The target is a bacterial antitoxin SocA-like Panacea domain-containing protein: METNALSVANYFIELAQKEEQPIRLLGLVKRVYIAHGFALAILGHGLLNPRFDKVEAWKYGPVIPSVYHSFKQYKSDPIQSKSVVLELDENGEEIFPTPTLKNKEEMAIVEMVWKRYKSFSGSELVSLTHMKGTPWQLCFKPGENIEIPDELTKAYYCRVVDIVKRKYEQVPT

The starting design is a 73-residue minibinder: VDFREALIKHGEKMVDELAELLAEVDEELARNADFADDIGPSADRRLERRLRGDDDDGDDDEDDEAEREFAEQ

This is the structural model for those sequences.
């Protein structure tokens, strides 16, 4: 199963449920984007499937529309369950699998993002992604939902990871 | 350090270390950044306090409004 935005979103929901930490639509969407950014920088590839997933600059920060539409039924209430997708099996019959992450490296990226930001509200994550110089800030135009290229996201998170590396190498042992 | 290799080799321990270092990096970036103020000045100030480790005197009305407005897009 190829990794996509819903498989990442469903893993975040799993982590949130395990810790009894409610997760809502705005915060879920931002966490998926942030994990995608760190994956680009650390793993050399993202967590989105370019055939189905894209990132757009909305008023409330970077959005993956595939994730937004899959969970918007909850409105502003906590998300209660993972999303399924419609597929056809080998016999052409409809099945409804739950997308999951299976790659250990990708799961580790999501776990790092979860651990770092699990106590953040959706608005705090919006503020984090709105800072001057972020991919969102460079792309956002009111009313236009401009696509944020992975190249900008990767460049930003590579800078973040470079700072992390310097601090890691400066830690006394 | 190659964090991809370290994540494979050390697993949860490396996840914990990266999350801790990222807290320091986020604080540094926020100290040097302007915020767009698109959601509201109190959310930006709450983020700054959270990143510095100060007490959060929280105004959850702004968070709830952002969630409601986002869901209506």
């Amino acid at each position: 199963m190829e990794t996509n935005a819903l498989s990442v979103a469903n893993y975040f929901i799993e982590l949130a449920q395990k810790e009894e930490q409610p997760i809502r639509l705005l915060g879920l969407v931002k966490r998926v984007y942030i994990a995608h950014g760190f994956a680009l920088a650390i793993l050399g590839h993202g967590l989105l499937n370019p055939r189905f997933d894209k990132v757009e600059a909305w008023k409330y920060g970077p959005v993956i529309p595939s994730v937004y539409h899959s969970f918007k039924q909850y409105k502003s209430d906590p998300i209660q369950s993972k999303s399924v997708v419609l597929e056809l099996d080998e016999n052409g019959e409809e099945i409804f699998p739950t997308p999951t992450l299976k790659n250990k490296e990708e799961m580790a990226i999501v776990e790092m993002v979860w651990k770092r930001y699990k106590s953040f509200s959706g608005s705090e994550l919006v503020s984090l992604t709105h800072m001057k110089g972020t991919p969102w800030q460079l792309c956002f135009k009111p009313g236009e939902n401009i696509e944020i290229p992975d190249e900008l996201t990767k460049a930003y998170y590579c800078r973040v990871v470079d700072i992390v590396k310097r601090k890691y190498e400066q830690v006394p042992t | 350090v190659d964090f991809r290799e370290a994540l494979i080799k050390h697993g949860e321990k490396m996840v914990d270390e990266l999350a801790e270092l990222l807290a320091e990096v986020d604080e540094e970036l926020a100290r040097n950044a302007d915020f767009a103020d698109d959601i509201g000045p109190s959310a930006d100030r709450r983020l700054e306090r959270r990143l510095r480790g100060d007490d959060d005197d929280g105004d959850d009305d702004e968070d709830d409004e952002a969630e409601r407005e986002f869901a209506e897009q």

Binder helices 1 and 2 cover a hydrophobic target patch around Met112 and Val164, bordered by Lys115, Arg116 and Lys167. The following loop and helix 3 track target Ser119 to Lys132, and helix 4 reaches target Trp58, Tyr60 and Tyr68. All structures and outcomes are computed, and none is confirmed by experiment. Each mutant derives from the best design so far, the parent. Mutated residues belong to the binder, and their contact partners to the target.

Arg50→Glu and Gln73→Arg replace a helix 3 arginine that hydrogen-bonds to Ser119 and pairs with Glu124, and a terminal glutamine touching Trp58 and Tyr68. This mutant should bind less avidly than the parent. Arg73 trades Tyr68 for Asn145, while Glu50 loses Ser119 and faces Glu124, where repulsion may contribute.

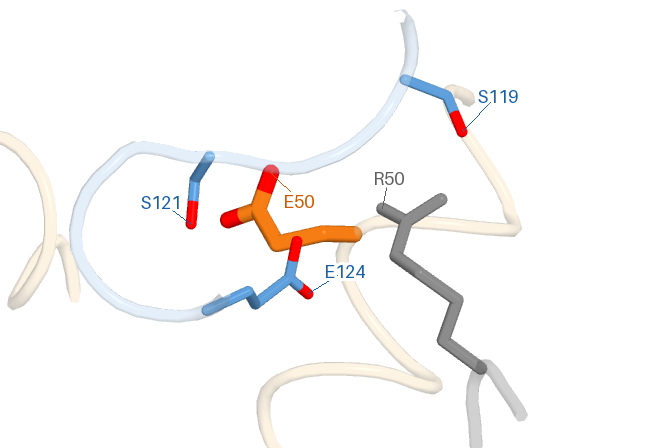
Arg50→Glu near target Ser119, Ser121 and Glu124, with the parent overlaid on the mutant pose (old side chain gray, new orange, target blue). The close-ups each come from a single predicted structure, whose polar contacts are dashed; the text counts only contacts that most of the models share.

Val1→Phe and Phe3→Met alter N-terminal residues that both touch Tyr168, with Phe3 also against Val161, Val164 and Lys165. Predicted affinity stays roughly level, and the parent is kept. Met3 exchanges Tyr168 for Ile42 while Phe1 covers Lys165, Tyr168 and Glu169, suggesting that nonpolar packing is merely redistributed.

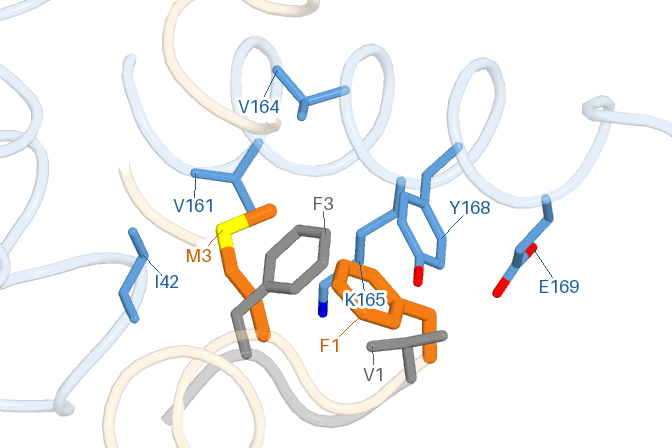
Val1→Phe and Phe3→Met among target Ile42, Val164, Lys165 and Tyr168.

Leu22→Arg changes a helix 2 leucine lying against Phe38, Arg116 and Tyr117, and Asp63→His a helix 4 hydrogen-bond partner of Ser121 and Ser123. Modelled engagement is far worse than the parent's. No reliable pose emerges, but a positive charge in a largely nonpolar site beside Arg116 is plausibly costly.

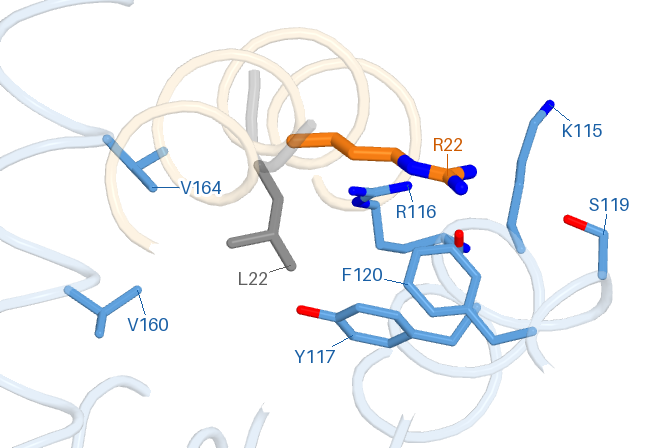
Leu22→Arg overlaid on the parent's pose, near target Arg116, Tyr117 and Val164.

Asp34→Glu lengthens a loop residue whose backbone pairs with that of Lys132, and Ala43→Val enlarges a helix 3 residue that only grazes Ser123 and Ser127. Predicted affinity exceeds the parent's, and both mutations are carried forward. Glu34 adds a salt bridge to Lys132, and Val43 rests against Ser123 and Val126. Longer reach, fuller packing or both may account for the gain.

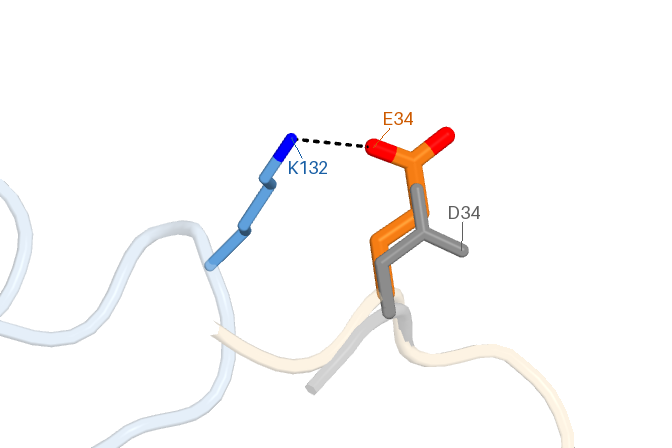
Asp34→Glu beside target Lys132.

Val15→Leu alters helix 2 packing against Glu111 and Met112, and Arg46→Gly removes a helix 3 side chain paired with Glu124. The mutant is expected to bind less avidly than the parent. Leu15 shifts from Glu111 to Lys115, and Gly46 hardly reaches the target. The missing salt bridge and glycine's low helix propensity are possible causes.

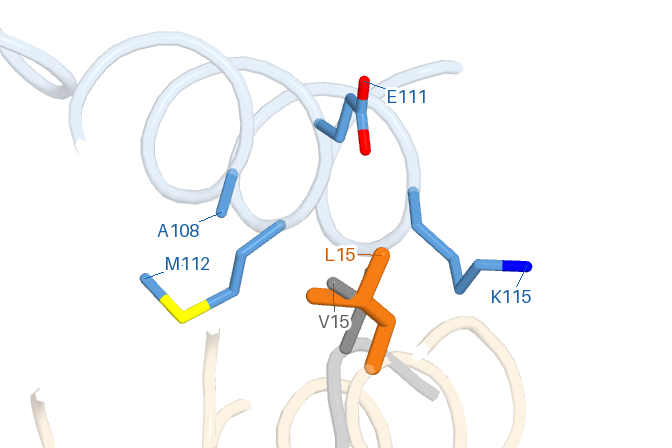
Val15→Leu near target Glu111, Met112 and Lys115.

Val25→Met replaces a helix 2 valine set among Ile163, Val164 and Lys167, and Ala36→Ile a loop alanine against His130 and Trp136. Computed affinity falls sharply. Met25 touches Val160 and Val164, Ile36 keeps only Trp136, and binder Ala19 leaves Lys115 and Arg116, suggesting that added bulk unseats helix 2.

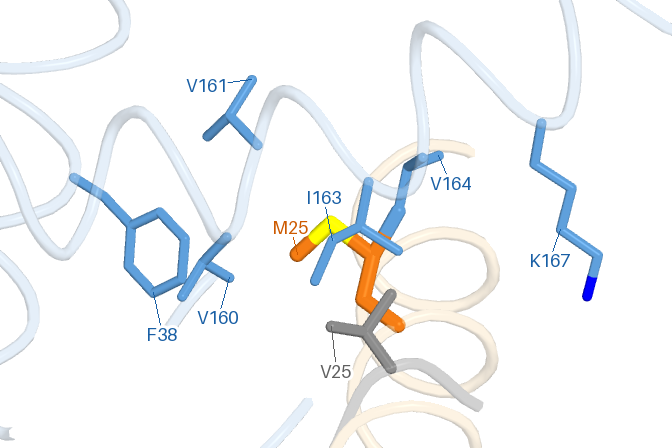
Val25→Met among target Val160, Ile163, Val164 and Lys167.

Val25→Trp changes the same valine, while Arg50→Phe removes the arginine bonded to Ser119 and Glu124. The target is predicted to be engaged far worse than by the parent, and the binder cannot be placed with confidence. Crowding at position 25 and lost polar bonds at 50 would both fit the earlier mutants.

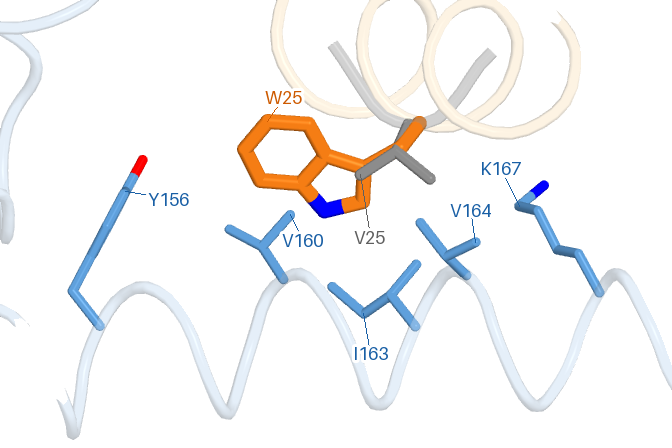
Val25→Trp near target Tyr156, Val160, Ile163 and Val164.

In helix 4, Glu69→Arg replaces a hydrogen-bond partner of Tyr60, and Glu72→Ala a residue that just brushes Tyr68. Predicted affinity about equals that of the parent, which is retained. Arg69 lies against Tyr60 without the hydrogen bond and Ala72 remains peripheral, so that bond appears dispensable.

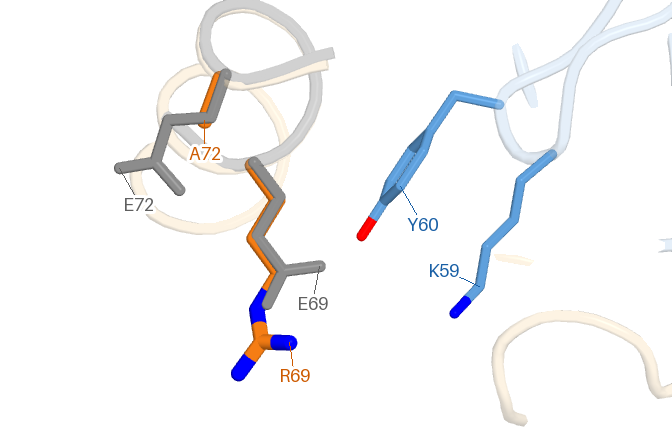
Glu69→Arg and Glu72→Ala with target Lys59 and Tyr60.

Phe3→Leu removes the ring contacting Val161, Val164, Lys165 and Tyr168, and Glu34→Val the charge paired with Lys132. The mutant should bind about as avidly as the parent and is not adopted. Leu3 touches Ile42 and Lys165, while Val34 keeps the backbone hydrogen bond, suggesting that the Lys132 salt bridge is not essential.

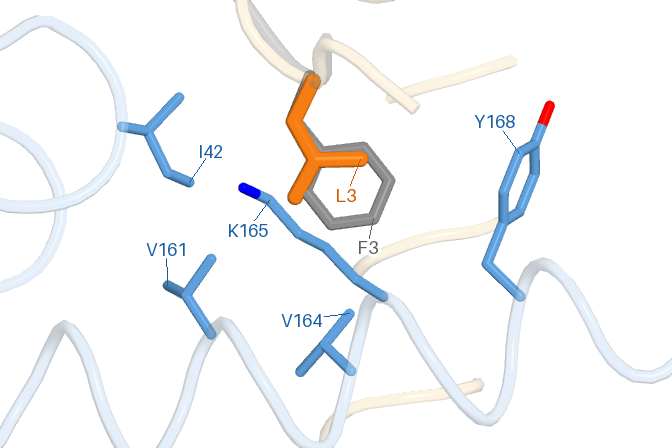
Phe3→Leu among target Ile42, Val161, Lys165 and Tyr168.

Val1→Gln alters the terminal contact with Tyr168 and Glu169, and Asp63→Asn neutralizes the partner of Ser121 and Ser123. Affinity is predicted to decrease. Gln1 makes no stable contact, and Asn63 hydrogen-bonds to Gly122 and Ser123 but no longer to Ser121. Lost terminal packing or the missing carboxylate could be responsible.

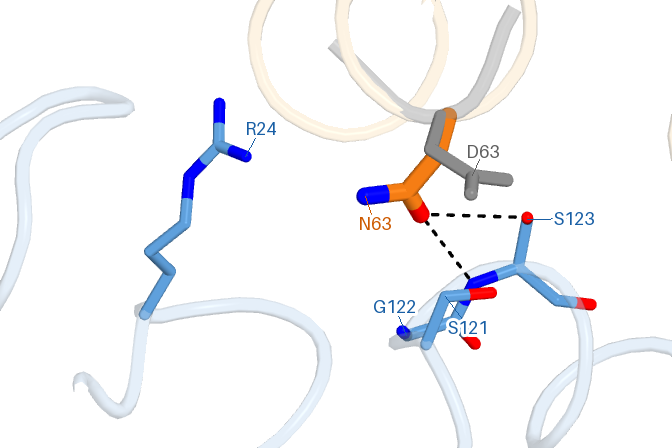
Asp63→Asn beside target Ser121, Gly122 and Ser123.

Glu62→Arg and Glu69→Leu replace helix 4 acids, one skimming Ser123 and the other bonded to Tyr60. With these in place, modelled engagement is worse than the parent's. Arg62 finds no lasting partner and Leu69 stays against Tyr60. The binder loop loses contacts with Lys59, His130 and Phe140, for reasons the local changes do not reveal.

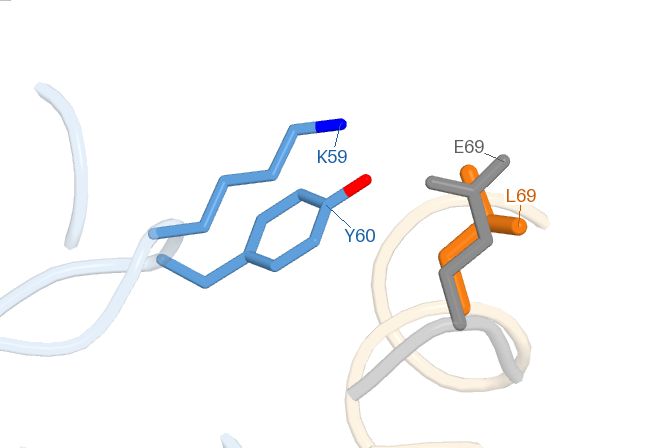
Glu69→Leu beside target Lys59 and Tyr60.

Asp38→Ala trims a loop aspartate lying against Trp136 and Phe140, and Glu69→Arg again replaces the partner of Tyr60. Predicted affinity far exceeds the parent's, and this mutant becomes the parent. Ala38 keeps Trp136, and Arg69 rests on Tyr60. Removing a carboxylate from an aromatic surface may lower the cost of shedding water. That fits the earlier neutral mutant containing Arg69, although neither mutation is tested alone.

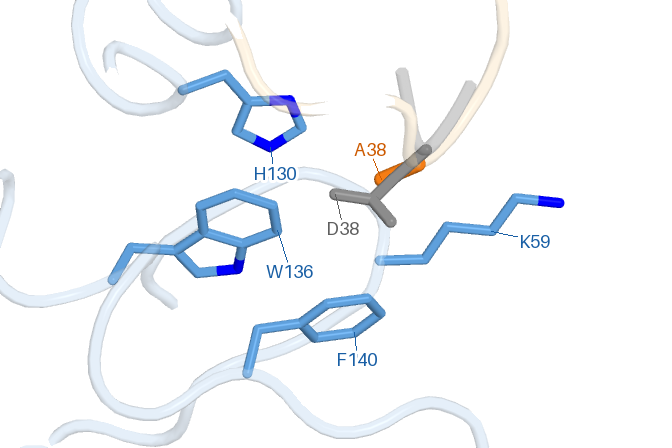
Asp38→Ala near target His130, Trp136 and Phe140.

Ala23→Tyr enlarges a helix 2 residue touching Arg116, and Asp55→Gln neutralizes a loop charge close to Glu124. The mutant should bind far less avidly than the parent. Tyr23 still meets Arg116 and Gln55 has no stable partner, while binder Asp16 and Ala19 lose packing against Lys115. The large ring may displace helix 2.

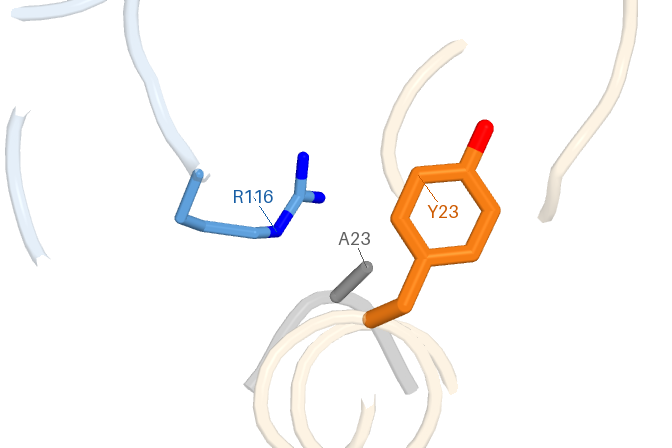
Ala23→Tyr beside target Arg116.

Asp16→Glu lengthens the helix 2 salt-bridge partner of Lys115, and Ala38→His enlarges the residue against Trp136. Affinity is expected to decrease. Glu16 loses the salt bridge, and His38 touches Trp136 and Phe140 as aspartate did. The bridge may need the shorter acid, or position 38 may suit a small nonpolar group.

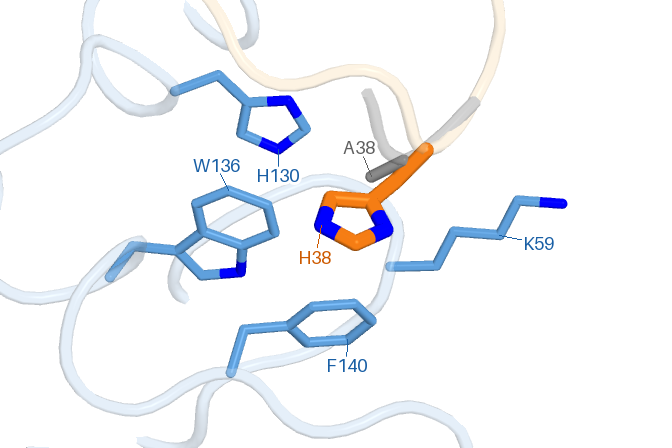
Ala38→His near target His130, Trp136 and Phe140.

Leu47→Pro changes a helix 3 residue contacting Ser127 and Leu128, and Glu67→Gln a helix 4 acid hydrogen-bonded to the backbone of Leu25 and Leu26. Predicted engagement is far worse than the parent's. Pro47 loses its contacts, and Gln67 touches Arg24 and Leu26 without the backbone bonds. Proline probably distorts the helix, and an amide may substitute poorly for the carboxylate.

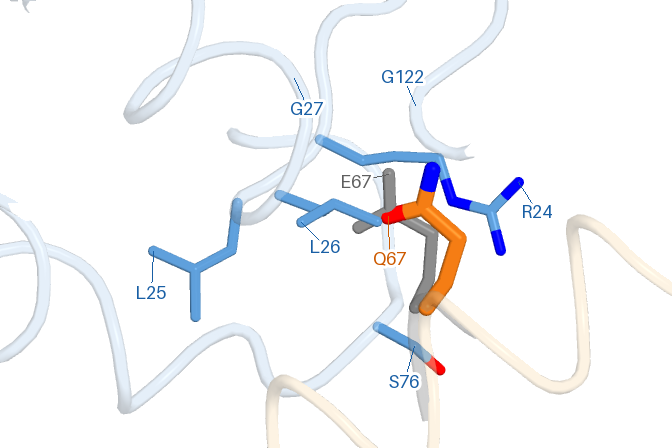
Glu67→Gln near target Arg24, Leu25, Leu26 and Ser76.

The best design carries Asp34→Glu, Asp38→Ala, Ala43→Val and Glu69→Arg, and is predicted to bind far better than the starting design: VDFREALIKHGEKMVDELAELLAEVDEELARNAEFADAIGPSVDRRLERRLRGDDDDGDDDEDDEAERRFAEQ

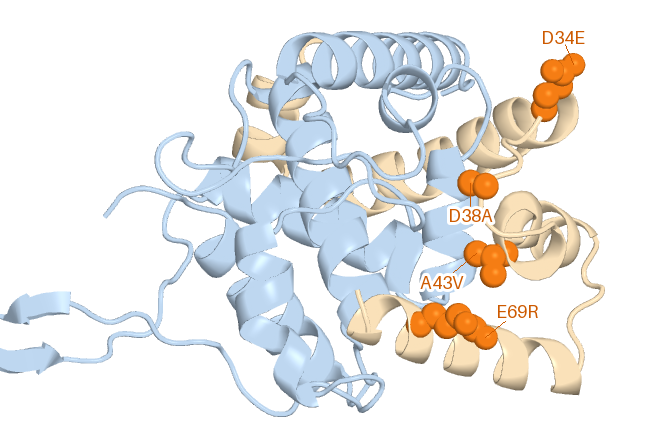
The final complex, with the target pale blue, the binder pale orange and side chains that differ from the start as orange spheres.

The predictions favor a binder that keeps nonpolar Leu22 and compact Val25 on the hydrophobic patch, small Ala36 and Ala38 against target Trp136, and Val43 against target Val126. They also favor Arg46 and Arg50 facing target Glu124, Asp16 facing target Lys115, and carboxylates at binder positions 63 and 67 to accept hydrogen bonds. Binder Phe70 sits among target Trp58, Tyr60 and Tyr68 but is untested, whereas positions 3, 34 and 69 tolerate some substitution.

Because the mutations come in pairs, these preferences are inferences. The predictions argue against added bulk at binder positions 23, 25 and 36, positive charge at 22, an acid at 38 or 50, and glycine or proline within helix 3.